This site on a Sphingomonas liriopis phage tail assembly protein poses a problem of mixed chemistry. Its helices present valine, leucine and phenylalanine side chains among lysines, arginines and acidic groups, so a binder has to cover a greasy surface while accommodating charges of both signs. All structures here came from modelling, and effects on binding were computed from those models, not measured.

Target sequence: MPMLPDSALDIGFDLTTPIRVVLSGAHGERREDSISSIVLRQPTPDQMMILDRYRGQPVKLLVQAVAALSGLTIAQVKRLDLCDFERASQAALRSLSRASDRMGLPSGWFLDPALSPAP

Starting minibinder, 84 residues: SLEAELERARRNERPLFPEYYDIVSGNIPNGELNDTTAERLAAVIRRASPPELRAFRRLAAIDARASEAGRYALELIDEVEARQ

Predicted complex (target, then binder):
């Protein structure tokens, strides 16, 4: 079966609790808006290398992965409702597992620092 | 202004995840759980509604592989659910 394009593997969902952001308009005006949905993209190789720093630190890893894959800032991820963060975390773990597979790493690579790369 | 103070008060409502994150991610040297941190964790978990408890359980299960705080959170969730 051929590999799907990365955009076809993106995982999107609506937030149950939108998060607030401050936007600058085209003329410098400030306004409040909200983020009401997110899309988690497949990680790039550079993102995989950055996330490798957090092996064995599961909660830090998940915050970093959700931010990297969704484009949200770390501060915005930390403001997610708990249930939204948990859903985003599960999506991020599925994407990391898929990417680990493509790179020849064990699928539990990020959560289990005792794992070694396959020879 | 009054509007700014009302907005600050709304934003000062303590959401459950940031408090959980602070407890489990870096406030416990060498992974050991002290009494103050354990009480903070218990307070967070007691505030959770049933869907929030289910989310906490899934996150704590991931964290429990690496930390005492995650393992203790699972025990607290079991105790809270048993009382319902």

The starting design met the target through helices 2 and 4. Each step edited the template, meaning the best design up to that point.

## Step 1: positions 28 and 75

The edits were I to P at loop position 28 and E to R at position 75 in helix 5, neither in steady contact with the target. Predicted binding was essentially unchanged, and the template stayed. The new residues also made no lasting contact, though binder R65 lost its salt bridge to target D112.

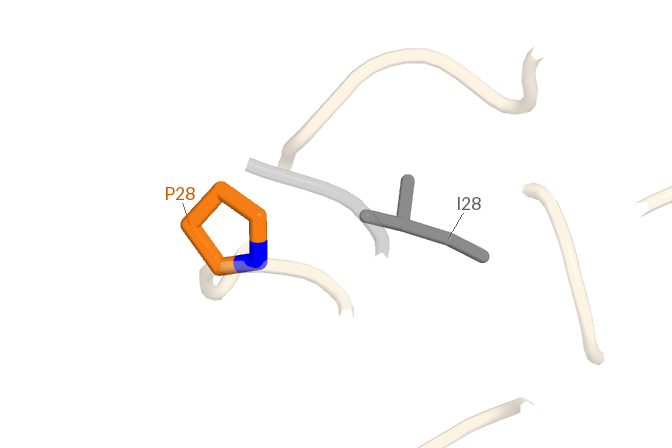
I to P at position 28, with the old side chain gray, the new one orange, and no target residue (otherwise blue) near enough to draw. The close-ups each come from a single predicted structure, whose polar contacts are dashed; the text goes by what most predictions agree on, which may be fewer bonds.

## Step 2: positions 28 and 55

I to L at position 28, off the interface, came with A to V at position 55 in helix 4, where alanine lay against target L82, C83 and E86. Predicted affinity increased, and both edits entered the template. In a shifted pose, V55 touched L82 and E86, binder F17 reached target V59, and binder E52 no longer sat near the like-charged target D81. Valine may have covered L82 better, but neither edit was tested alone.

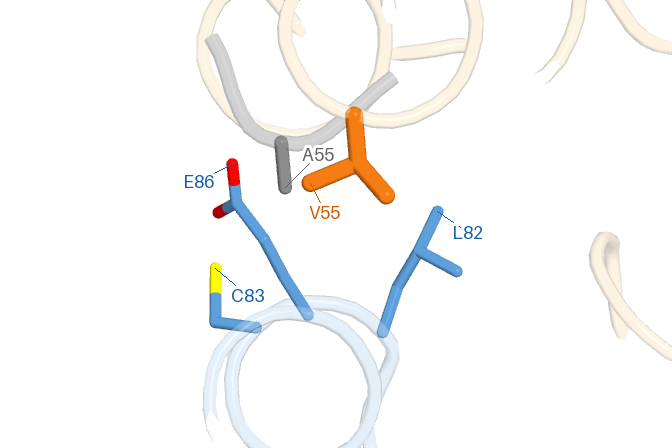
A to V at position 55, with target L82, C83 and E86.

## Step 3: positions 56 and 59

Helix 4 received F to Y at position 56 and L to N at position 59, which had rested on target L82 and F85, respectively. The predicted loss was large. The binder adopted a different pose, with N59 hydrogen-bonded to target R41 and Y56 making no steady contact. Adding polar groups probably spoiled the match to the hydrophobic patch.

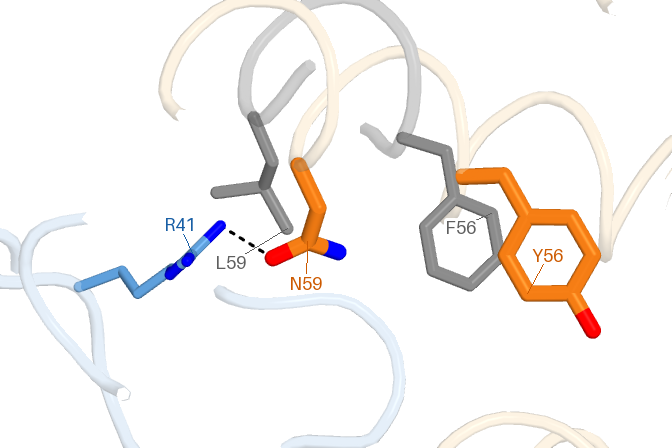
L to N at position 59 and F to Y at position 56, with target R41 and the old binder overlaid on the new pose.

## Step 4: positions 59 and 66

This step combined L to Y at position 59, which contacted target F85, with A to M at position 66, which only grazed target G56. Predicted binding was weaker. Y59 spread over target V59, L82 and F85, and M66 reached target P58, but the pose moved: binder F17 left L82, and binder Y21 and V24 left V59. The extra bulk may have displaced helix 2, despite new polar contacts there.

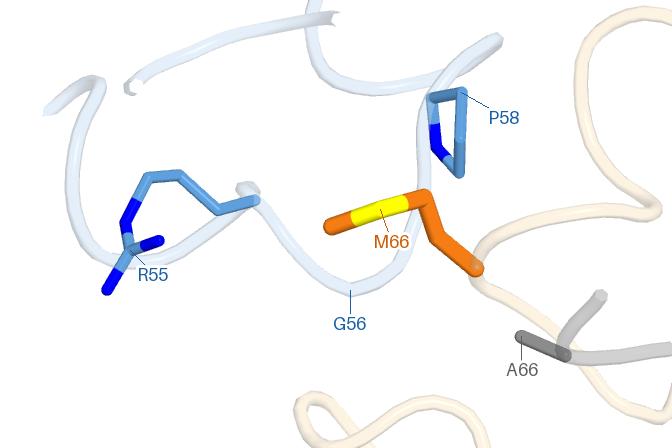
A to M at position 66, with target R55, G56 and P58.

## Step 5: positions 17 and 52

F to L at position 17 replaced a helix 2 ring touching target V59, V63, K78, L82 and F85, while E to L at position 52 replaced a helix 4 residue beside L82. The pair was expected to reduce affinity sharply. No reliable binding pose emerged. Leucine may have been too small to span the ring's many partners, although the other edit could have contributed.

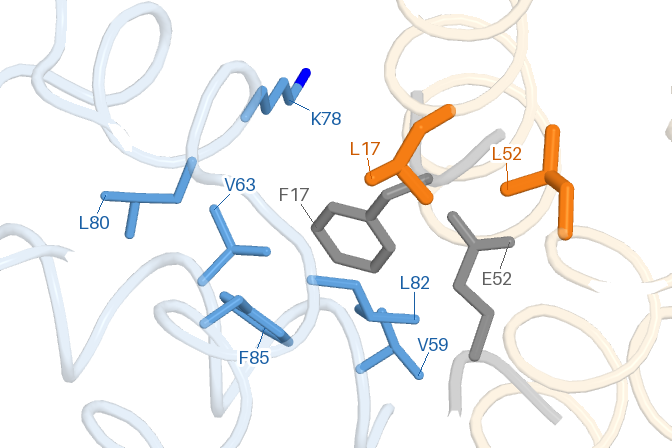
F to L at position 17 and E to L at position 52, with target V59, V63, K78, L80, L82 and F85.

## Step 6: positions 55 and 58

V to D at position 55, next to target L82 and E86, accompanied R to N at position 58, which had formed a salt bridge with E86 and touched target Q90. Predicted affinity fell steeply. In the altered pose D55 kept only L82, and N58 had no steady partner. Removing a positive charge and adding a negative one near E86 was a plausible cause.

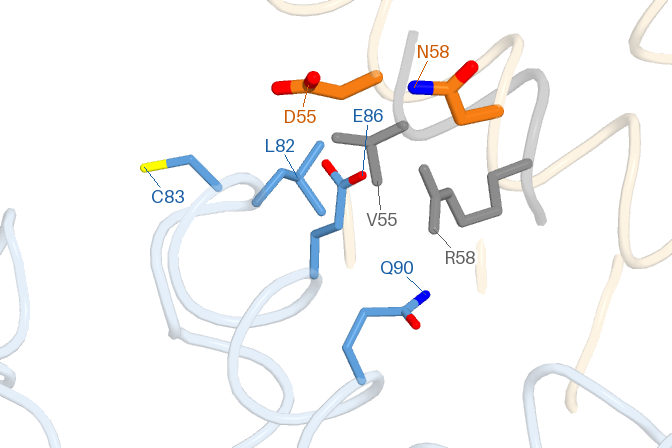
V to D at position 55 and R to N at position 58, with target L82, C83, E86 and Q90.

## Step 7: position 63

The single edit was D to Y at position 63, where helix 4 met target P58. Predicted binding was much weaker, and the model could not place the binder with confidence. The ring may have been too bulky, but one modest contact hardly explained so large an effect.

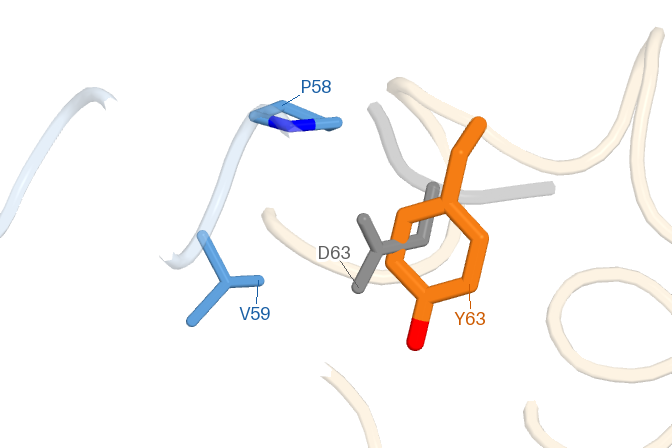
D to Y at position 63, with target P58 and V59.

## Step 8: position 63

The same aspartate beside target P58 was changed again, D to P at position 63. A large predicted loss followed, with no dependable pose. Proline cannot donate a backbone hydrogen bond and may have distorted helix 4, though losing aspartate itself could explain both this result and the previous one.

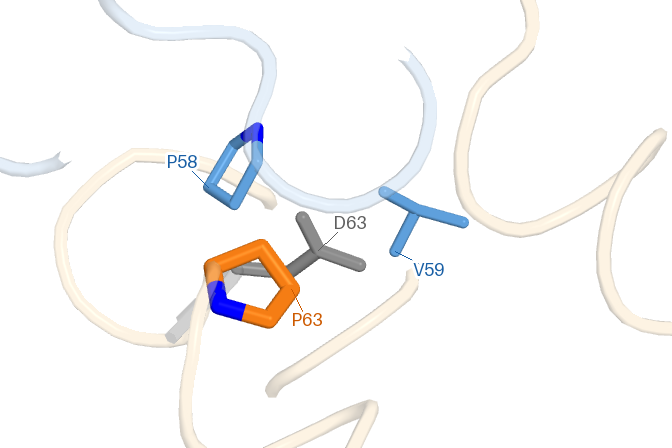
D to P at position 63, with target P58 and V59.

## Step 9: position 55

V to K at position 55 put a long, charged side chain where valine touched target L82 and E86. Predicted affinity decreased. K55 contacted L82 but formed no salt bridge with E86, and the pose shifted, taking binder F17 off target V59 and V63. Nonpolar fit apparently mattered more here than complementary charge.

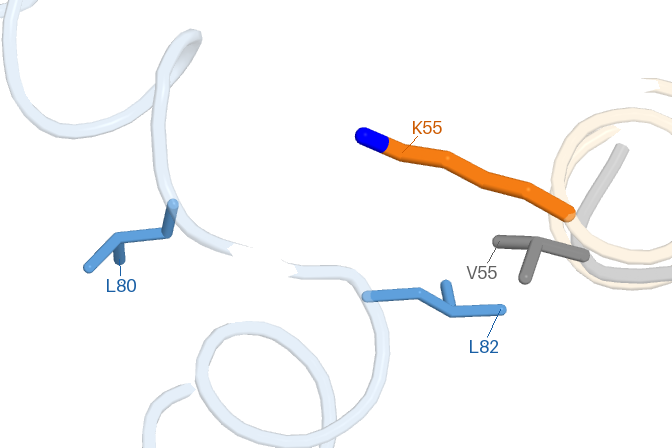
V to K at position 55, with target L80 and L82 and the old binder overlaid on the new pose.

## Step 10: position 55

V to T at position 55 swapped a methyl for a hydroxyl against target L82 and E86. This was expected to reduce affinity greatly, and the binder's placement became uncertain. Since the two residues have similar shapes, polarity was the likely problem, consistent with the aspartate and lysine variants.

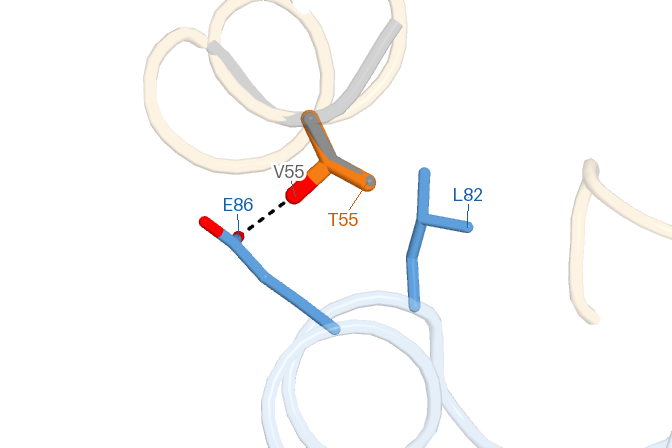
V to T at position 55, with target L82 and E86.

## Step 11: positions 58 and 63

R to A at position 58 removed the side chain contacting target E86 and Q90, and D to G at position 63 removed the one on target P58. Predicted binding was far weaker, without a credible pose. The missing salt bridge or glycine's poor helix propensity could have been responsible, as could the loss of aspartate.

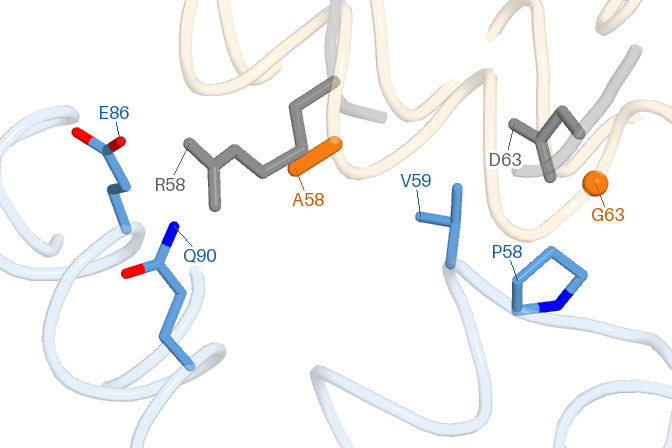
R to A at position 58 and D to G at position 63, with target P58, V59, E86 and Q90.

## Step 12: positions 54 and 63

R to W at position 54, another salt-bridge partner of target E86, was paired with D to L at position 63, beside target P58. The result was a heavy predicted loss, and no trustworthy pose. Position 54 could not be judged separately. Large, small and hydrophobic replacements for D63 had all fared badly, suggesting a need for aspartate that its contacts did not explain.

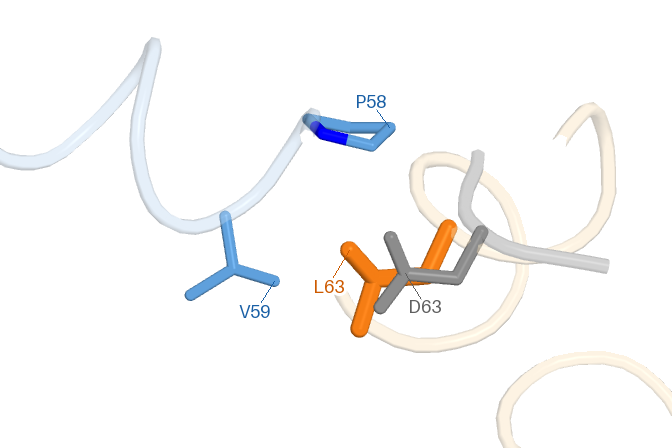
D to L at position 63, overlaid on the template's pose, with target P58 and V59.

## Step 13: positions 52 and 62

The edits were E to R at position 52, which touched target L82, and I to L at position 62, which touched target P58. They gave a predicted gain and were carried forward. The pose adjusted, with binder L62 on target V59 and binder D22 forming a salt bridge to target K78, while R52 had no steady contact. Leucine's shape or a positive charge in the region of target D81 may have helped, but their contributions were not separated.

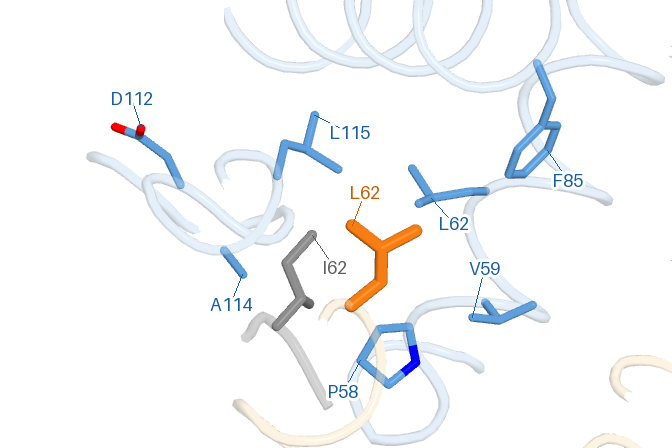
I to L at position 62, with target P58, V59, L62, F85, D112, A114 and L115.

## Step 14: positions 21 and 67

Y to K at position 21 replaced a helix 2 residue that lay on target K60, V63 and K78 and hydrogen-bonded to Q64. It came with S to D at loop position 67, at the fringe of target G56 and P58. Predicted affinity dropped sharply, and no convincing pose was found. Trading a ring for a positive charge between two target lysines was the likelier cause, though it was not isolated.

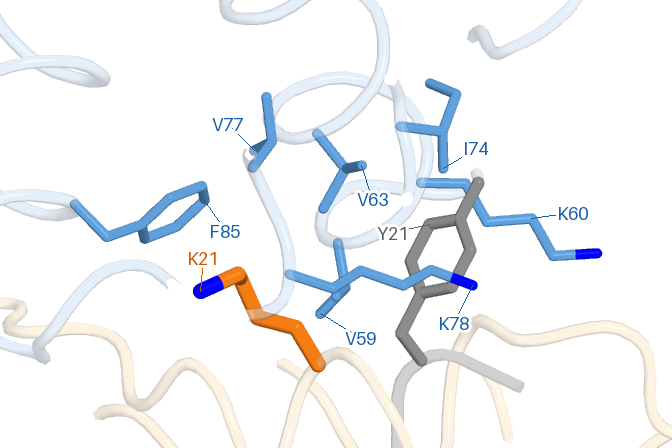
Y to K at position 21, with target V59, K60, V63, I74, V77, K78 and F85.

## Step 15: position 18

P to E at position 18 changed a helix 2 residue resting on target K78. Predicted binding was stronger, and this became the template. E18 kept that contact and added a backbone-to-backbone hydrogen bond with K78 and a salt bridge to target R79. As the pose shifted, binder F17 regained target V59 and L82, which it had lost in step 13. Glutamate probably helped by supplying both a negative charge and the backbone NH that proline lacks.

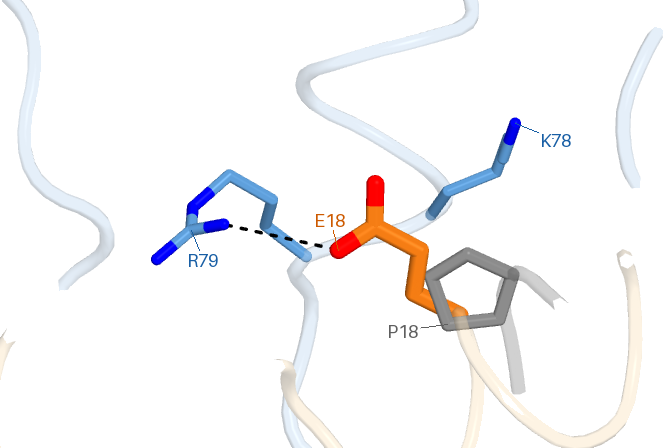
P to E at position 18, with target K78 and R79.

## Step 16: positions 3 and 75

E to R at position 3 in helix 1 joined E to R at position 75 in helix 5, both without steady target contacts. Predicted affinity stayed about level, so neither was kept. The arginines found no partners either, and were presumably too remote to matter.

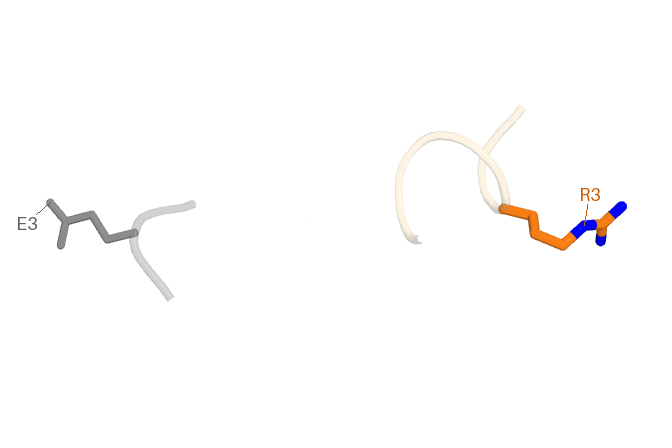
E to R at position 3, with the old binder overlaid on the new pose and no target residue near enough to draw.

## Step 17: position 65

R to K at position 65 shortened the helix 4 residue that formed a salt bridge with target D112. Predicted binding held roughly steady, and the template was retained. K65 made no lasting contact, and binder L62 lost target A114 and L115, suggesting that this edge contributed little.

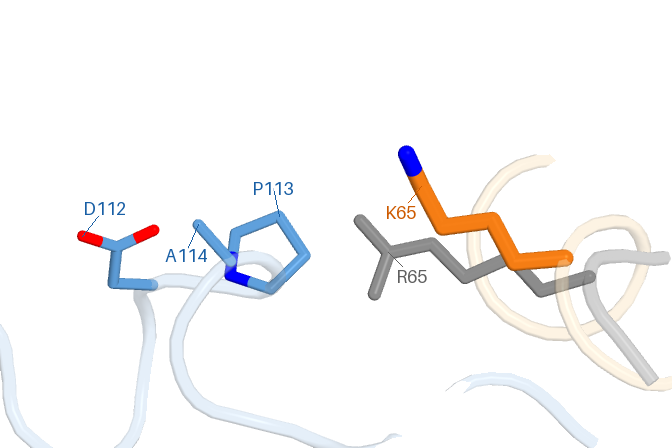
R to K at position 65, with target D112, P113 and A114.

## What the target wants

The best design came from step 15 and carried E18, L28, R52, V55 and L62. Its predicted binding was far stronger than the starting design's, with a confidently modelled interface.

Final sequence: SLEAELERARRNERPLFEEYYDIVSGNLPNGELNDTTAERLAAVIRRASPPRLRVFRRLAALDARASEAGRYALELIDEVEARQ

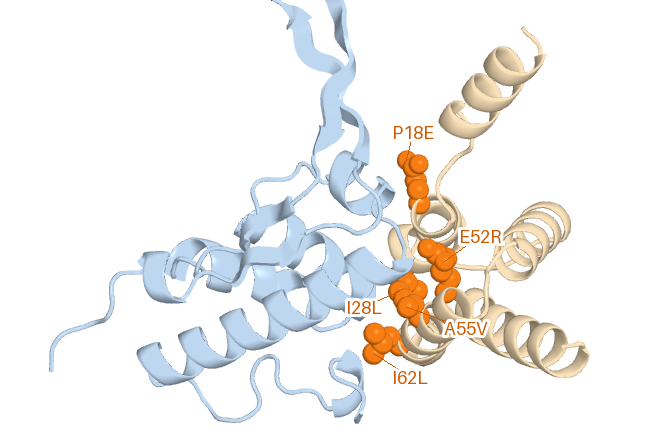
The final complex, with the target pale blue, the binder pale orange and the side chains that differ from the start as orange spheres.

The predictions favored a nonpolar core over target V59, V63, L82 and F85: aromatic rings at binder positions 17, 21 and 56, valine at 55, and leucines at 59 and 62. Of these, only position 55 was probed by single edits.

Around that core, they favored acidic binder residues at 18 and 22 facing target R79 and K78, and aspartate at 63 by target P58 and V59. Arginine at 52 paired with target D81 in the final model. Arginines at 54 and 58, near target E86, also appeared worth keeping, on evidence from paired edits. Positions 3, 65 and 75 were tolerant.

The predictions argued against polar or charged residues at 55, replacing D63, and edit pairs that removed core rings, added polarity or bulk at 59, or stripped positive charge from around target E86.